# Antibody variants against a STAS/SEC14 domain-containing protein

The target is a STAS/SEC14 domain-containing protein from Sphingomonadaceae.

Target sequence: MLTIDVADDGLVELVVDGAISREDYDRVVATLEAQFATHRKVNVVEIVRAFGGIAPALWWQEVKWSFGHLDRFGRCAMVTDSGWIGPVARTLGAMLPIELRTFGTNELAAARAWARGSD

Starting antibody Fv, with heavy (H:) and light (L:) chains each numbered sequentially: VH: QVQLVQSGAEVKKPGASVKVSCKASGYTFTDSAINWVRQATGQGLEWMGWMLVAMGNTGYAQKFQGRVTMTRNTSISTAYMELSSLRSEDTAVYYCARTQGESYESVTRGMDVWGQGTTVTVSS VL: QSVLTQPPSVSAAPGQKVTISCSGSSSIMEGGYLYWYQQLPGTAPKLLIYSNDKRQSGIPDRFSGSKSGTSATLGITGLQTGDEADYYCGTYDYSDGITTVFGGGTKLTVL

Backbone model:
Amino acid sequence: MLTIDVADDGLVELVVDGAISREDYDRVVATLEAQFATHRKVNVVEIVRAFGGIAPALWWQEVKWSFGHLDRFGRCAMVTDSGWIGPVARTLGAMLPIELRTFGTNELAAARAWARGSD
Amino acid sequence: QVQLVQSGAEVKKPGASVKVSCKASGYTFTDSAINWVRQATGQGLEWMGWMLVAMGNTGYAQKFQGRVTMTRNTSISTAYMELSSLRSEDTAVYYCARTQGESYESVTRGMDVWGQGTTVTVSS
Amino acid sequence: QSVLTQPPSVSAAPGQKVTISCSGSSSIMEGGYLYWYQQLPGTAPKLLIYSNDKRQSGIPDRFSGSKSGTSATLGITGLQTGDEADYYCGTYDYSDGITTVFGGGTKLTVL
Repeated sequence: MLTIDVADDGLVELVVDGAISREDYDRVVATLEAQFATHRKVNVVEIVRAFGGIAPALWWQEVKWSFGHLDRFGRCAMVTDSGWIGPVARTLGAMLPIELRTFGTNELAAARAWARGSD
Repeated sequence: QVQLVQSGAEVKKPGASVKVSCKASGYTFTDSAINWVRQATGQGLEWMGWMLVAMGNTGYAQKFQGRVTMTRNTSISTAYMELSSLRSEDTAVYYCARTQGESYESVTRGMDVWGQGTTVTVSS
Repeated sequence: QSVLTQPPSVSAAPGQKVTISCSGSSSIMEGGYLYWYQQLPGTAPKLLIYSNDKRQSGIPDRFSGSKSGTSATLGITGLQTGDEADYYCGTYDYSDGITTVFGGGTKLTVL
């Protein structure tokens, strides 16, 4: 299950709590594309409460889509306490031309502020 | 001190496989990717692939697709590269090298720590 | 043929300065960041420069990097005989997943 919220300033907030379906993926892409139409760079906060998995083919489709839009992302905050999601996100951030940072779930307010431009 | 220590030199016959190990110490192994890079005598660096340690997912150079397998054992902080169907052209020094993630500002770090290299000789 | 092009060799006297160039297509050079490695004879490569122009920890400030358009440059001032090495540029290629490409290398001779 995936919840999407778009703030008035264009911050996209994703909450992952369970498995990610094709329908969830399509809603995220549609939301991000709508924000790209009005923002040169889109800031994102992704909150992983519980990760229930994603089909491998859908994961690869998401990766390909994201790589076609690397220049359209501003700050990307990953909020998770996972022992593997955080490390994977940090390592990919070191290999991608995007601003990506990880936060613990007790740091959500800091994640939102950072994604909006605070230091 | 951060280091990567590789297994010793190997001599193989054509058609065999080789598995090189790379033991990490001095940092959190799961917060990294391990790259494998080879270099034949008098030649340049040739990137073979990377592995994200936390999940074990990989990306291989097209030239090695189908012949290379990169794995790890996180309980002993060790990465492995296995190259199959060896030929004389695979004679080279094989390096492991890490790319380490940071939690702030994603910039490319390249390969900041390298193993000492493992010589693999393929001869009949 | 290498995706990233470097001169095969350069030389200069001790105390002088030298530059080493690295160039490639716009899709490779303009899509990401450039890094530089030093390989001393008989040793593993060592990271010198990352993110186009940032020195790795422990690298003296006589090493510098820059990138403009489809070209990048490693600069070395105050050359020492210990700088005699092979130098490689590298970058990520995002066209099909994430892959690394290296230049062919430049042999620096200090005369």

All structures here are computed, so every effect on binding is a prediction rather than a measurement.

## CDR-H3 and CDR-L3

What is the predicted verdict on H:Q100Y+H:S103E?

Beneficial, and this variant becomes the template, the design on which the next step builds. In CDR-H3, H:Ser103 only grazes the target's Arg90, Arg101 and Thr102 (target residues carry no prefix). H:Glu103 rests against Arg90, where its negative charge may be welcome. H:Tyr100, like the glutamine before it, hardly reaches Ala94.

Elsewhere, H:Asp31 trades contact with Pro87 for a backbone hydrogen bond to Thr91, H:Thr99 settles against Ala94, and H:Arg109 loses its backbone bond to that alanine. Since the substitutions arrive together, neither can take the credit from this step alone.

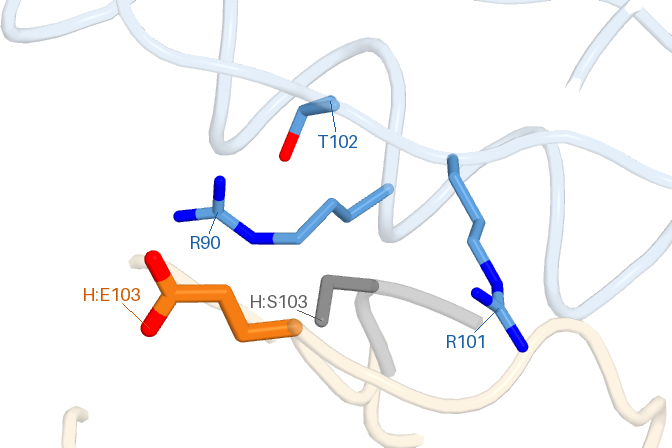
H:S103E beside the target's Arg90, Arg101 and Thr102, with the old side chain gray, the new one orange and target residues blue. The close-ups each come from a single predicted structure, whose polar contacts are dashed; the description keeps to bonds found in a majority of the models.

May I ask whether H:Y104D is bad news for binding?

No, it is predicted to be neither good nor bad, and the template keeps H:Tyr104. Tyrosine and aspartate both just brush Arg101, which suggests that this CDR-H3 side chain is too peripheral for a ring or a negative charge to matter much.

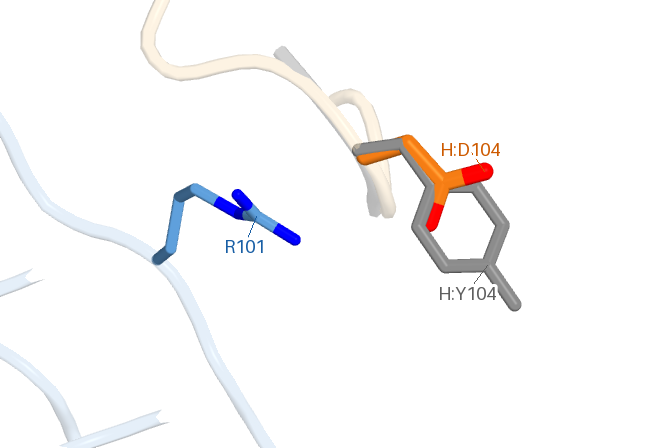
H:Y104D with the target's Arg101.

Would the L:I98M variant be a stronger or a weaker candidate for binding the target?

Weaker, by prediction, so L:Ile98 stays in CDR-L3. Both side chains lie against the hydrophobic Phe67, Met95 and Leu96, and H:Thr99 even gains contact with Met95. The contacts do not explain the decline, though flexible methionine may cost more to hold in place than branched isoleucine.

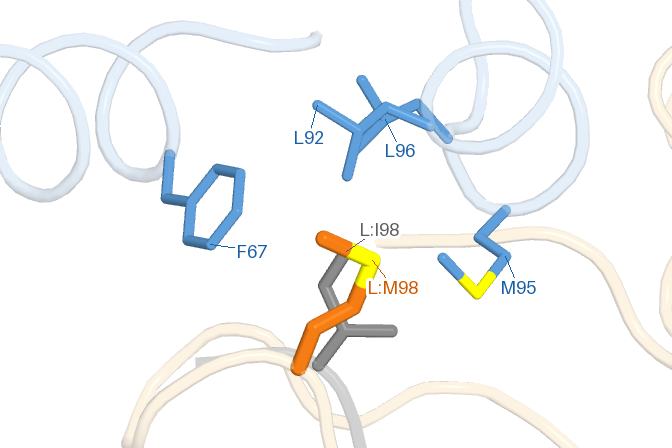
L:I98M among the target's Phe67, Leu92, Met95 and Leu96.

Up, down, or flat: predicted binding after H:T108N?

Up, and the substitution joins the template. In CDR-H3, H:Thr108 leans on Ala94 and Met95. H:Asn108 still sits against Ala94 and forms hydrogen bonds to the backbone of Gly93, Ala94 and Leu96, while nearby H:Ser106 gains one to the backbone of Leu100. A target helix ends here, and such ends tend to leave carbonyl groups free. The asparagine amide probably suits them as a hydrogen-bond donor.

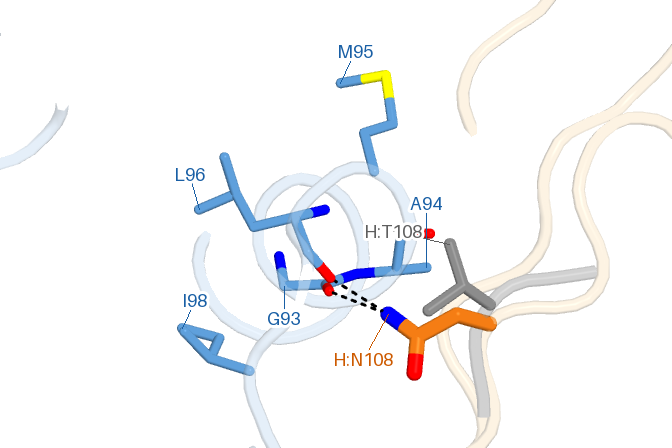
H:T108N with the target's Gly93, Ala94, Met95, Leu96 and Ile98.

And the verdict on H:Y100V?

Strongly detrimental in the prediction, so the template retains H:Tyr100. Neither residue does more than skim Ala94, so direct contacts cannot account for the drop. However, H:Asn108 loses its bond to the Gly93 backbone, hinting that the tyrosine helps hold CDR-H3 in shape.

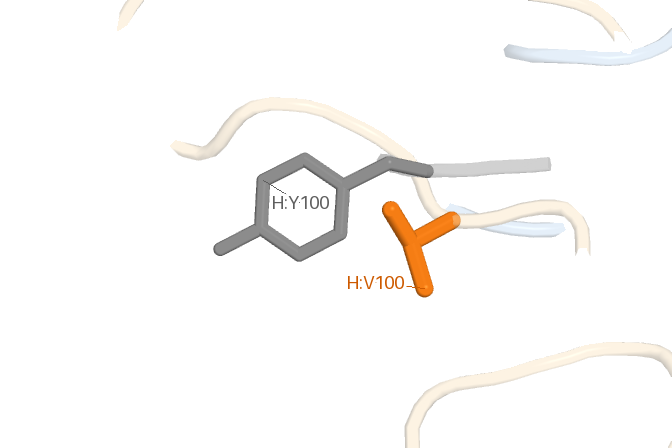
H:Y100V, with no target residue near enough to be drawn.

If you don't mind my asking, is L:G97A bad news for binding?

No, modeled binding is about the same, and the template is unchanged. In CDR-L3, L:Gly97 lies at the fringe of Phe67. Alanine makes only glancing contact with Phe67 and Trp60, while its neighbor L:Ile98 loses contact with Leu96. There seems to be room for a methyl group, but little for it to grip.

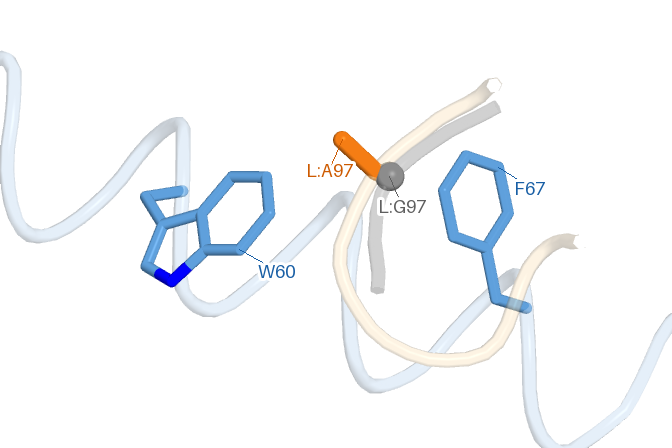
L:G97A near the target's Trp60 and Phe67.

## CDR-H2 and the facing helix

Would H:L52Y make a stronger or a weaker candidate?

Much weaker, the prediction says, and H:Leu52 remains. Leucine nestles against Thr91 and Leu92 on the target helix. The tyrosine variant cannot be placed reliably, so its contacts are unknown. One plausible reading is that the ring is too bulky for this spot.

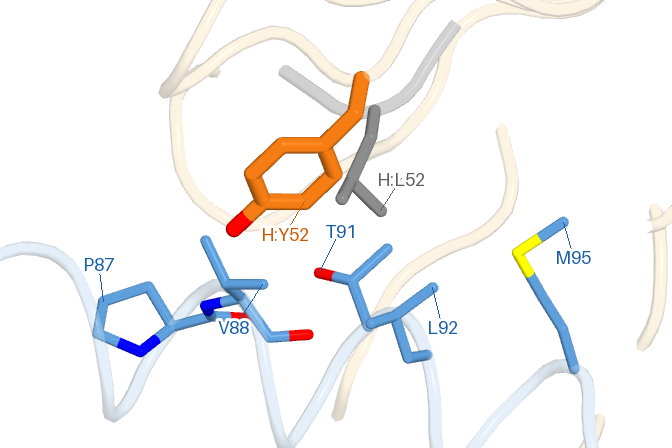
H:L52Y with the target's Pro87, Val88, Thr91, Leu92 and Met95.

Is binding expected to go up, down, or stay flat after H:M55I?

Up, and H:Ile55 is carried forward. Methionine and isoleucine both press against Trp84 and Val88, and elsewhere L:Ile98 loses contact with Leu96, so the contacts offer no clear reason for the gain. A stiffer, branched side chain may fit this hydrophobic patch with less loss of freedom.

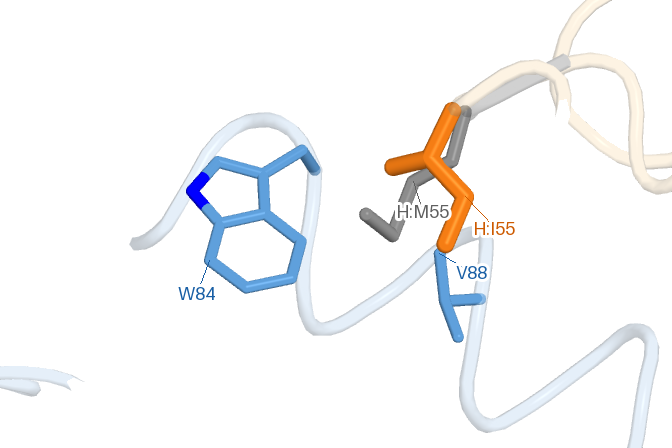
H:M55I beside the target's Trp84 and Val88.

## Around the target's Pro97 loop and adjoining strand

What verdict does L:Y94K receive?

Highly detrimental to predicted binding, so it is not adopted. In CDR-L3, L:Tyr94 spreads across Phe67, Leu70, Met95, Leu96 and Pro97 and hydrogen-bonds to the Met95 backbone. Lysine merely grazes Phe67 and Leu70, and a new contact between H:Thr99 and Met95 does not make up the difference. A charged, flexible chain appears poorly matched to this nonpolar surface.

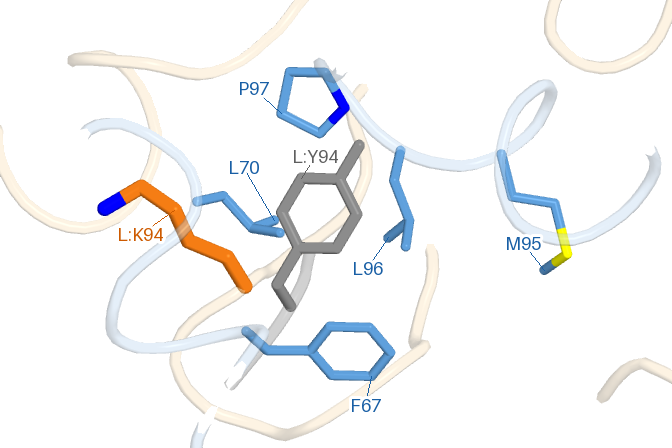
L:Y94K with the target's Phe67, Leu70, Met95, Leu96 and Pro97.

Might I ask whether H:S106Q+L:Y94F is bad news for binding?

Yes, it is predicted to be, and neither substitution enters the template. H:Ser106 lies against the strand residues Glu99 and Leu100 and bonds to the Leu100 backbone. Glutamine instead touches Gly93 and bonds to its backbone.

L:Phe94 keeps Leu70, Leu96 and Pro97, but has no hydroxyl and loses both the Met95 backbone bond and close contact with Phe67 and Met95. Meanwhile, H:Trp50 gains contact with Leu92. Either substitution, or both, could be responsible.

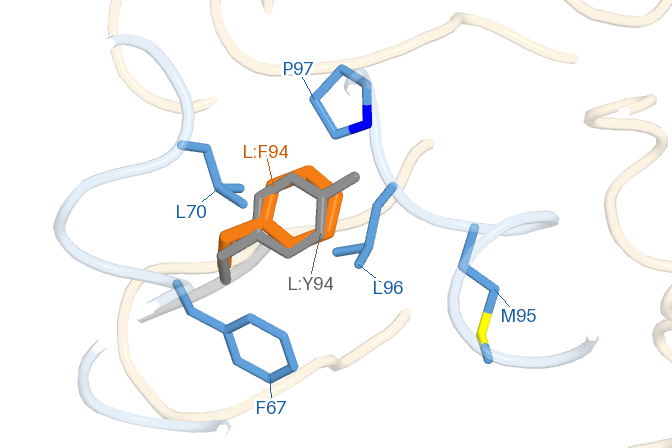
L:Y94F amid the target's Phe67, Leu70, Met95, Leu96 and Pro97.

Is the L:Y33F variant a stronger or a weaker candidate?

Neither; it seems equivalent in the model, and L:Tyr33 stays. Either ring in this CDR-L1 position rests on Pro97, suggesting that the hydroxyl is dispensable. H:Asn108 loses its close fit against Ala94 at no evident cost.

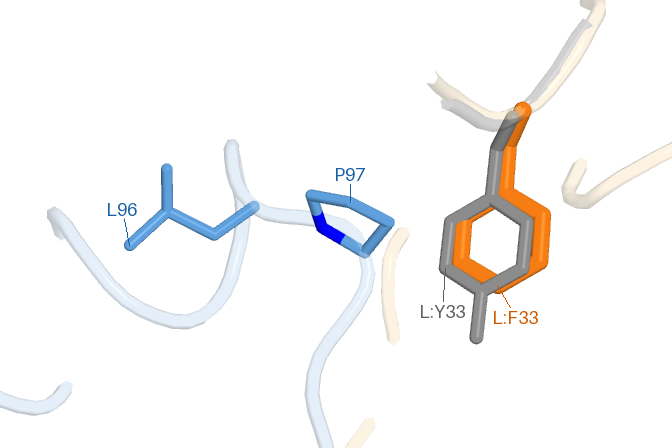
L:Y33F next to the target's Leu96 and Pro97.

## Heavy-chain loops along the helix and strand

Up, down, or flat: computed binding after H:L52D?

Flat, so the template keeps leucine. Aspartate gives up the snug contact with Thr91 and Leu92 and only brushes Val88 and Thr91, while H:Asp31 loses its backbone bond to Thr91. Set beside the tyrosine result, this suggests that avoiding bulk matters more here than being hydrophobic.

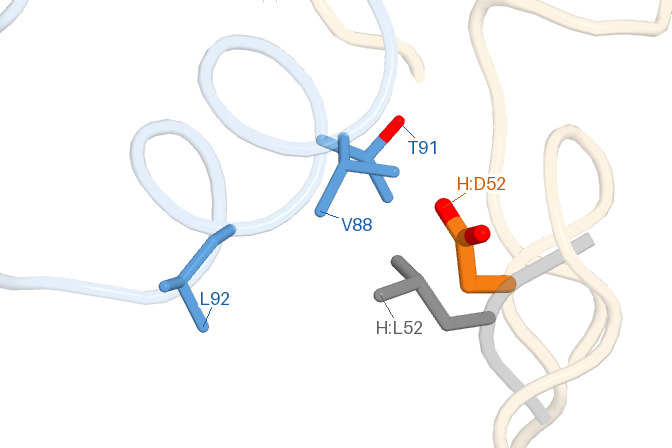
H:L52D with the target's Val88, Thr91 and Leu92.

The verdict on H:E105Y?

Detrimental, as modeled, and H:Glu105 stays in CDR-H3. Glutamate makes faint contact with Leu100 and Arg101, and tyrosine with Arg101 alone. H:Trp50 gains contact with Leu92 and H:Tyr104 gains a backbone hydrogen bond to Arg101, so the contacts leave the decline unexplained. Perhaps it reflects the loss of a longer-range attraction between glutamate and Arg101.

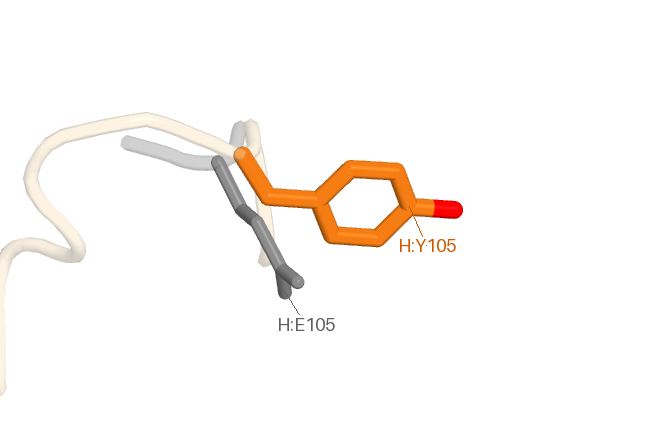
H:E105Y, with no target residue close enough to show.

Could you tell me whether H:S106R is bad news for binding?

Yes, very bad news by prediction, and the template holds on to serine. Arginine forms a salt bridge with Glu99 and reaches Arg101 and Trp114, but forfeits serine's contact and backbone bond with Leu100. It also brings its positive charge close to the target's Arg75. The lost bond and the repulsion probably outweigh the salt bridge.

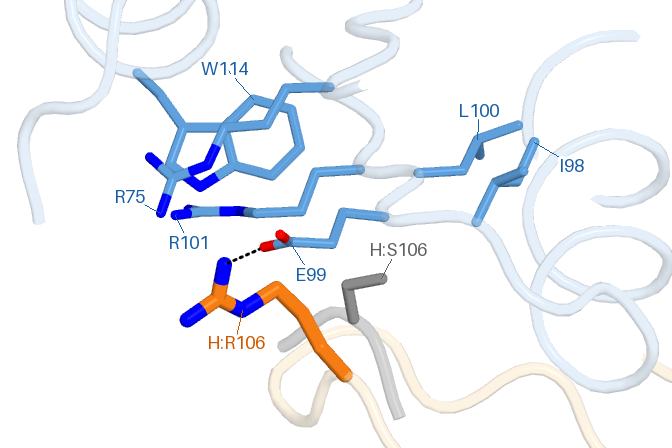
H:S106R among the target's Arg75, Ile98, Glu99, Leu100, Arg101 and Trp114.

Would H:S106K give a stronger or a weaker candidate?

A weaker one is expected, and the template stands. Lysine lies along Glu99 and Arg101 without serine's hold on Leu100. Glutamine, arginine and lysine all lose that backbone bond, which suggests that a short hydrogen-bonding side chain suits this stretch of strand.

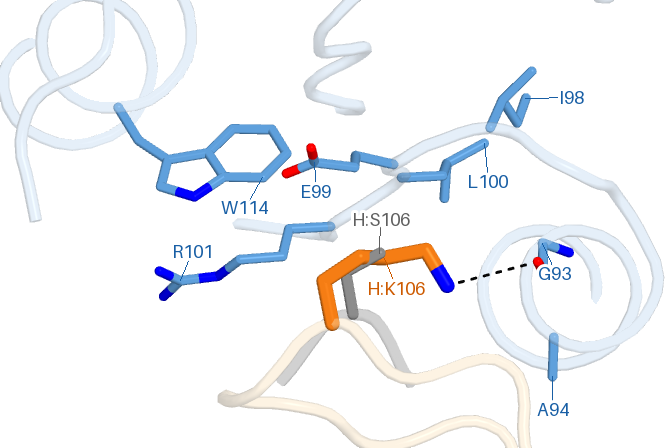
H:S106K with the target's Gly93, Ala94, Ile98, Glu99, Leu100, Arg101 and Trp114.

## The whole interface

The best design overall carries H:M55I+H:Q100Y+H:S103E+H:T108N. It is predicted to bind far better than the starting antibody, with moderate confidence in the modeled interface.

Its sequence: VH: QVQLVQSGAEVKKPGASVKVSCKASGYTFTDSAINWVRQATGQGLEWMGWMLVAIGNTGYAQKFQGRVTMTRNTSISTAYMELSSLRSEDTAVYYCARTYGEEYESVNRGMDVWGQGTTVTVSS VL: QSVLTQPPSVSAAPGQKVTISCSGSSSIMEGGYLYWYQQLPGTAPKLLIYSNDKRQSGIPDRFSGSKSGTSATLGITGLQTGDEADYYCGTYDYSDGITTVFGGGTKLTVL

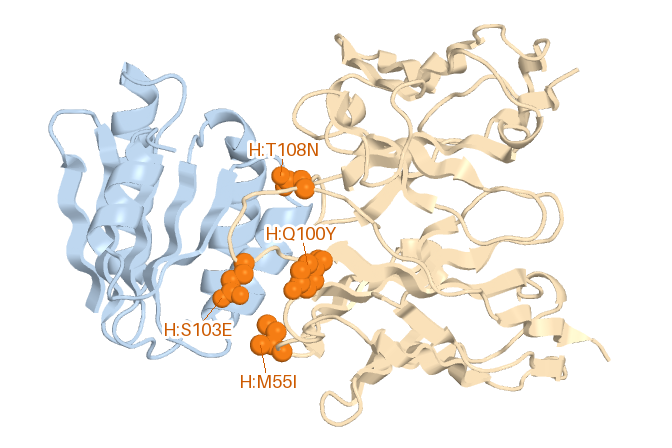
The final complex, with the target pale blue, the binder pale orange and the side chains that differ from the start as orange spheres.

What does this target want from a binder?

The predictions favor hydrophobic cover around Met95 and Pro97, combined with hydrogen bonds to the target's backbone. L:Tyr94 is central to that cover, joined by an aromatic ring at L:33 and by H:Trp50 and L:Tyr92, whose contacts with Met95 go untested. Isoleucine is preferred to methionine both at L:98, against Phe67 and Met95, and at H:55, against Trp84 and Val88.

For the backbone bonds, the models favor short polar side chains: H:Asn108 at the helix end and H:Ser106 at the strand. They also favor keeping H:Tyr100 and H:Glu105 despite their slight contacts. The acidic H:Asp31 and H:Glu103 meet Arg90, although neither is tested alone.

The choices to avoid, on these predictions, are lysine at L:94, long positive side chains at H:106, valine at H:100, and tyrosine at H:52 or H:105.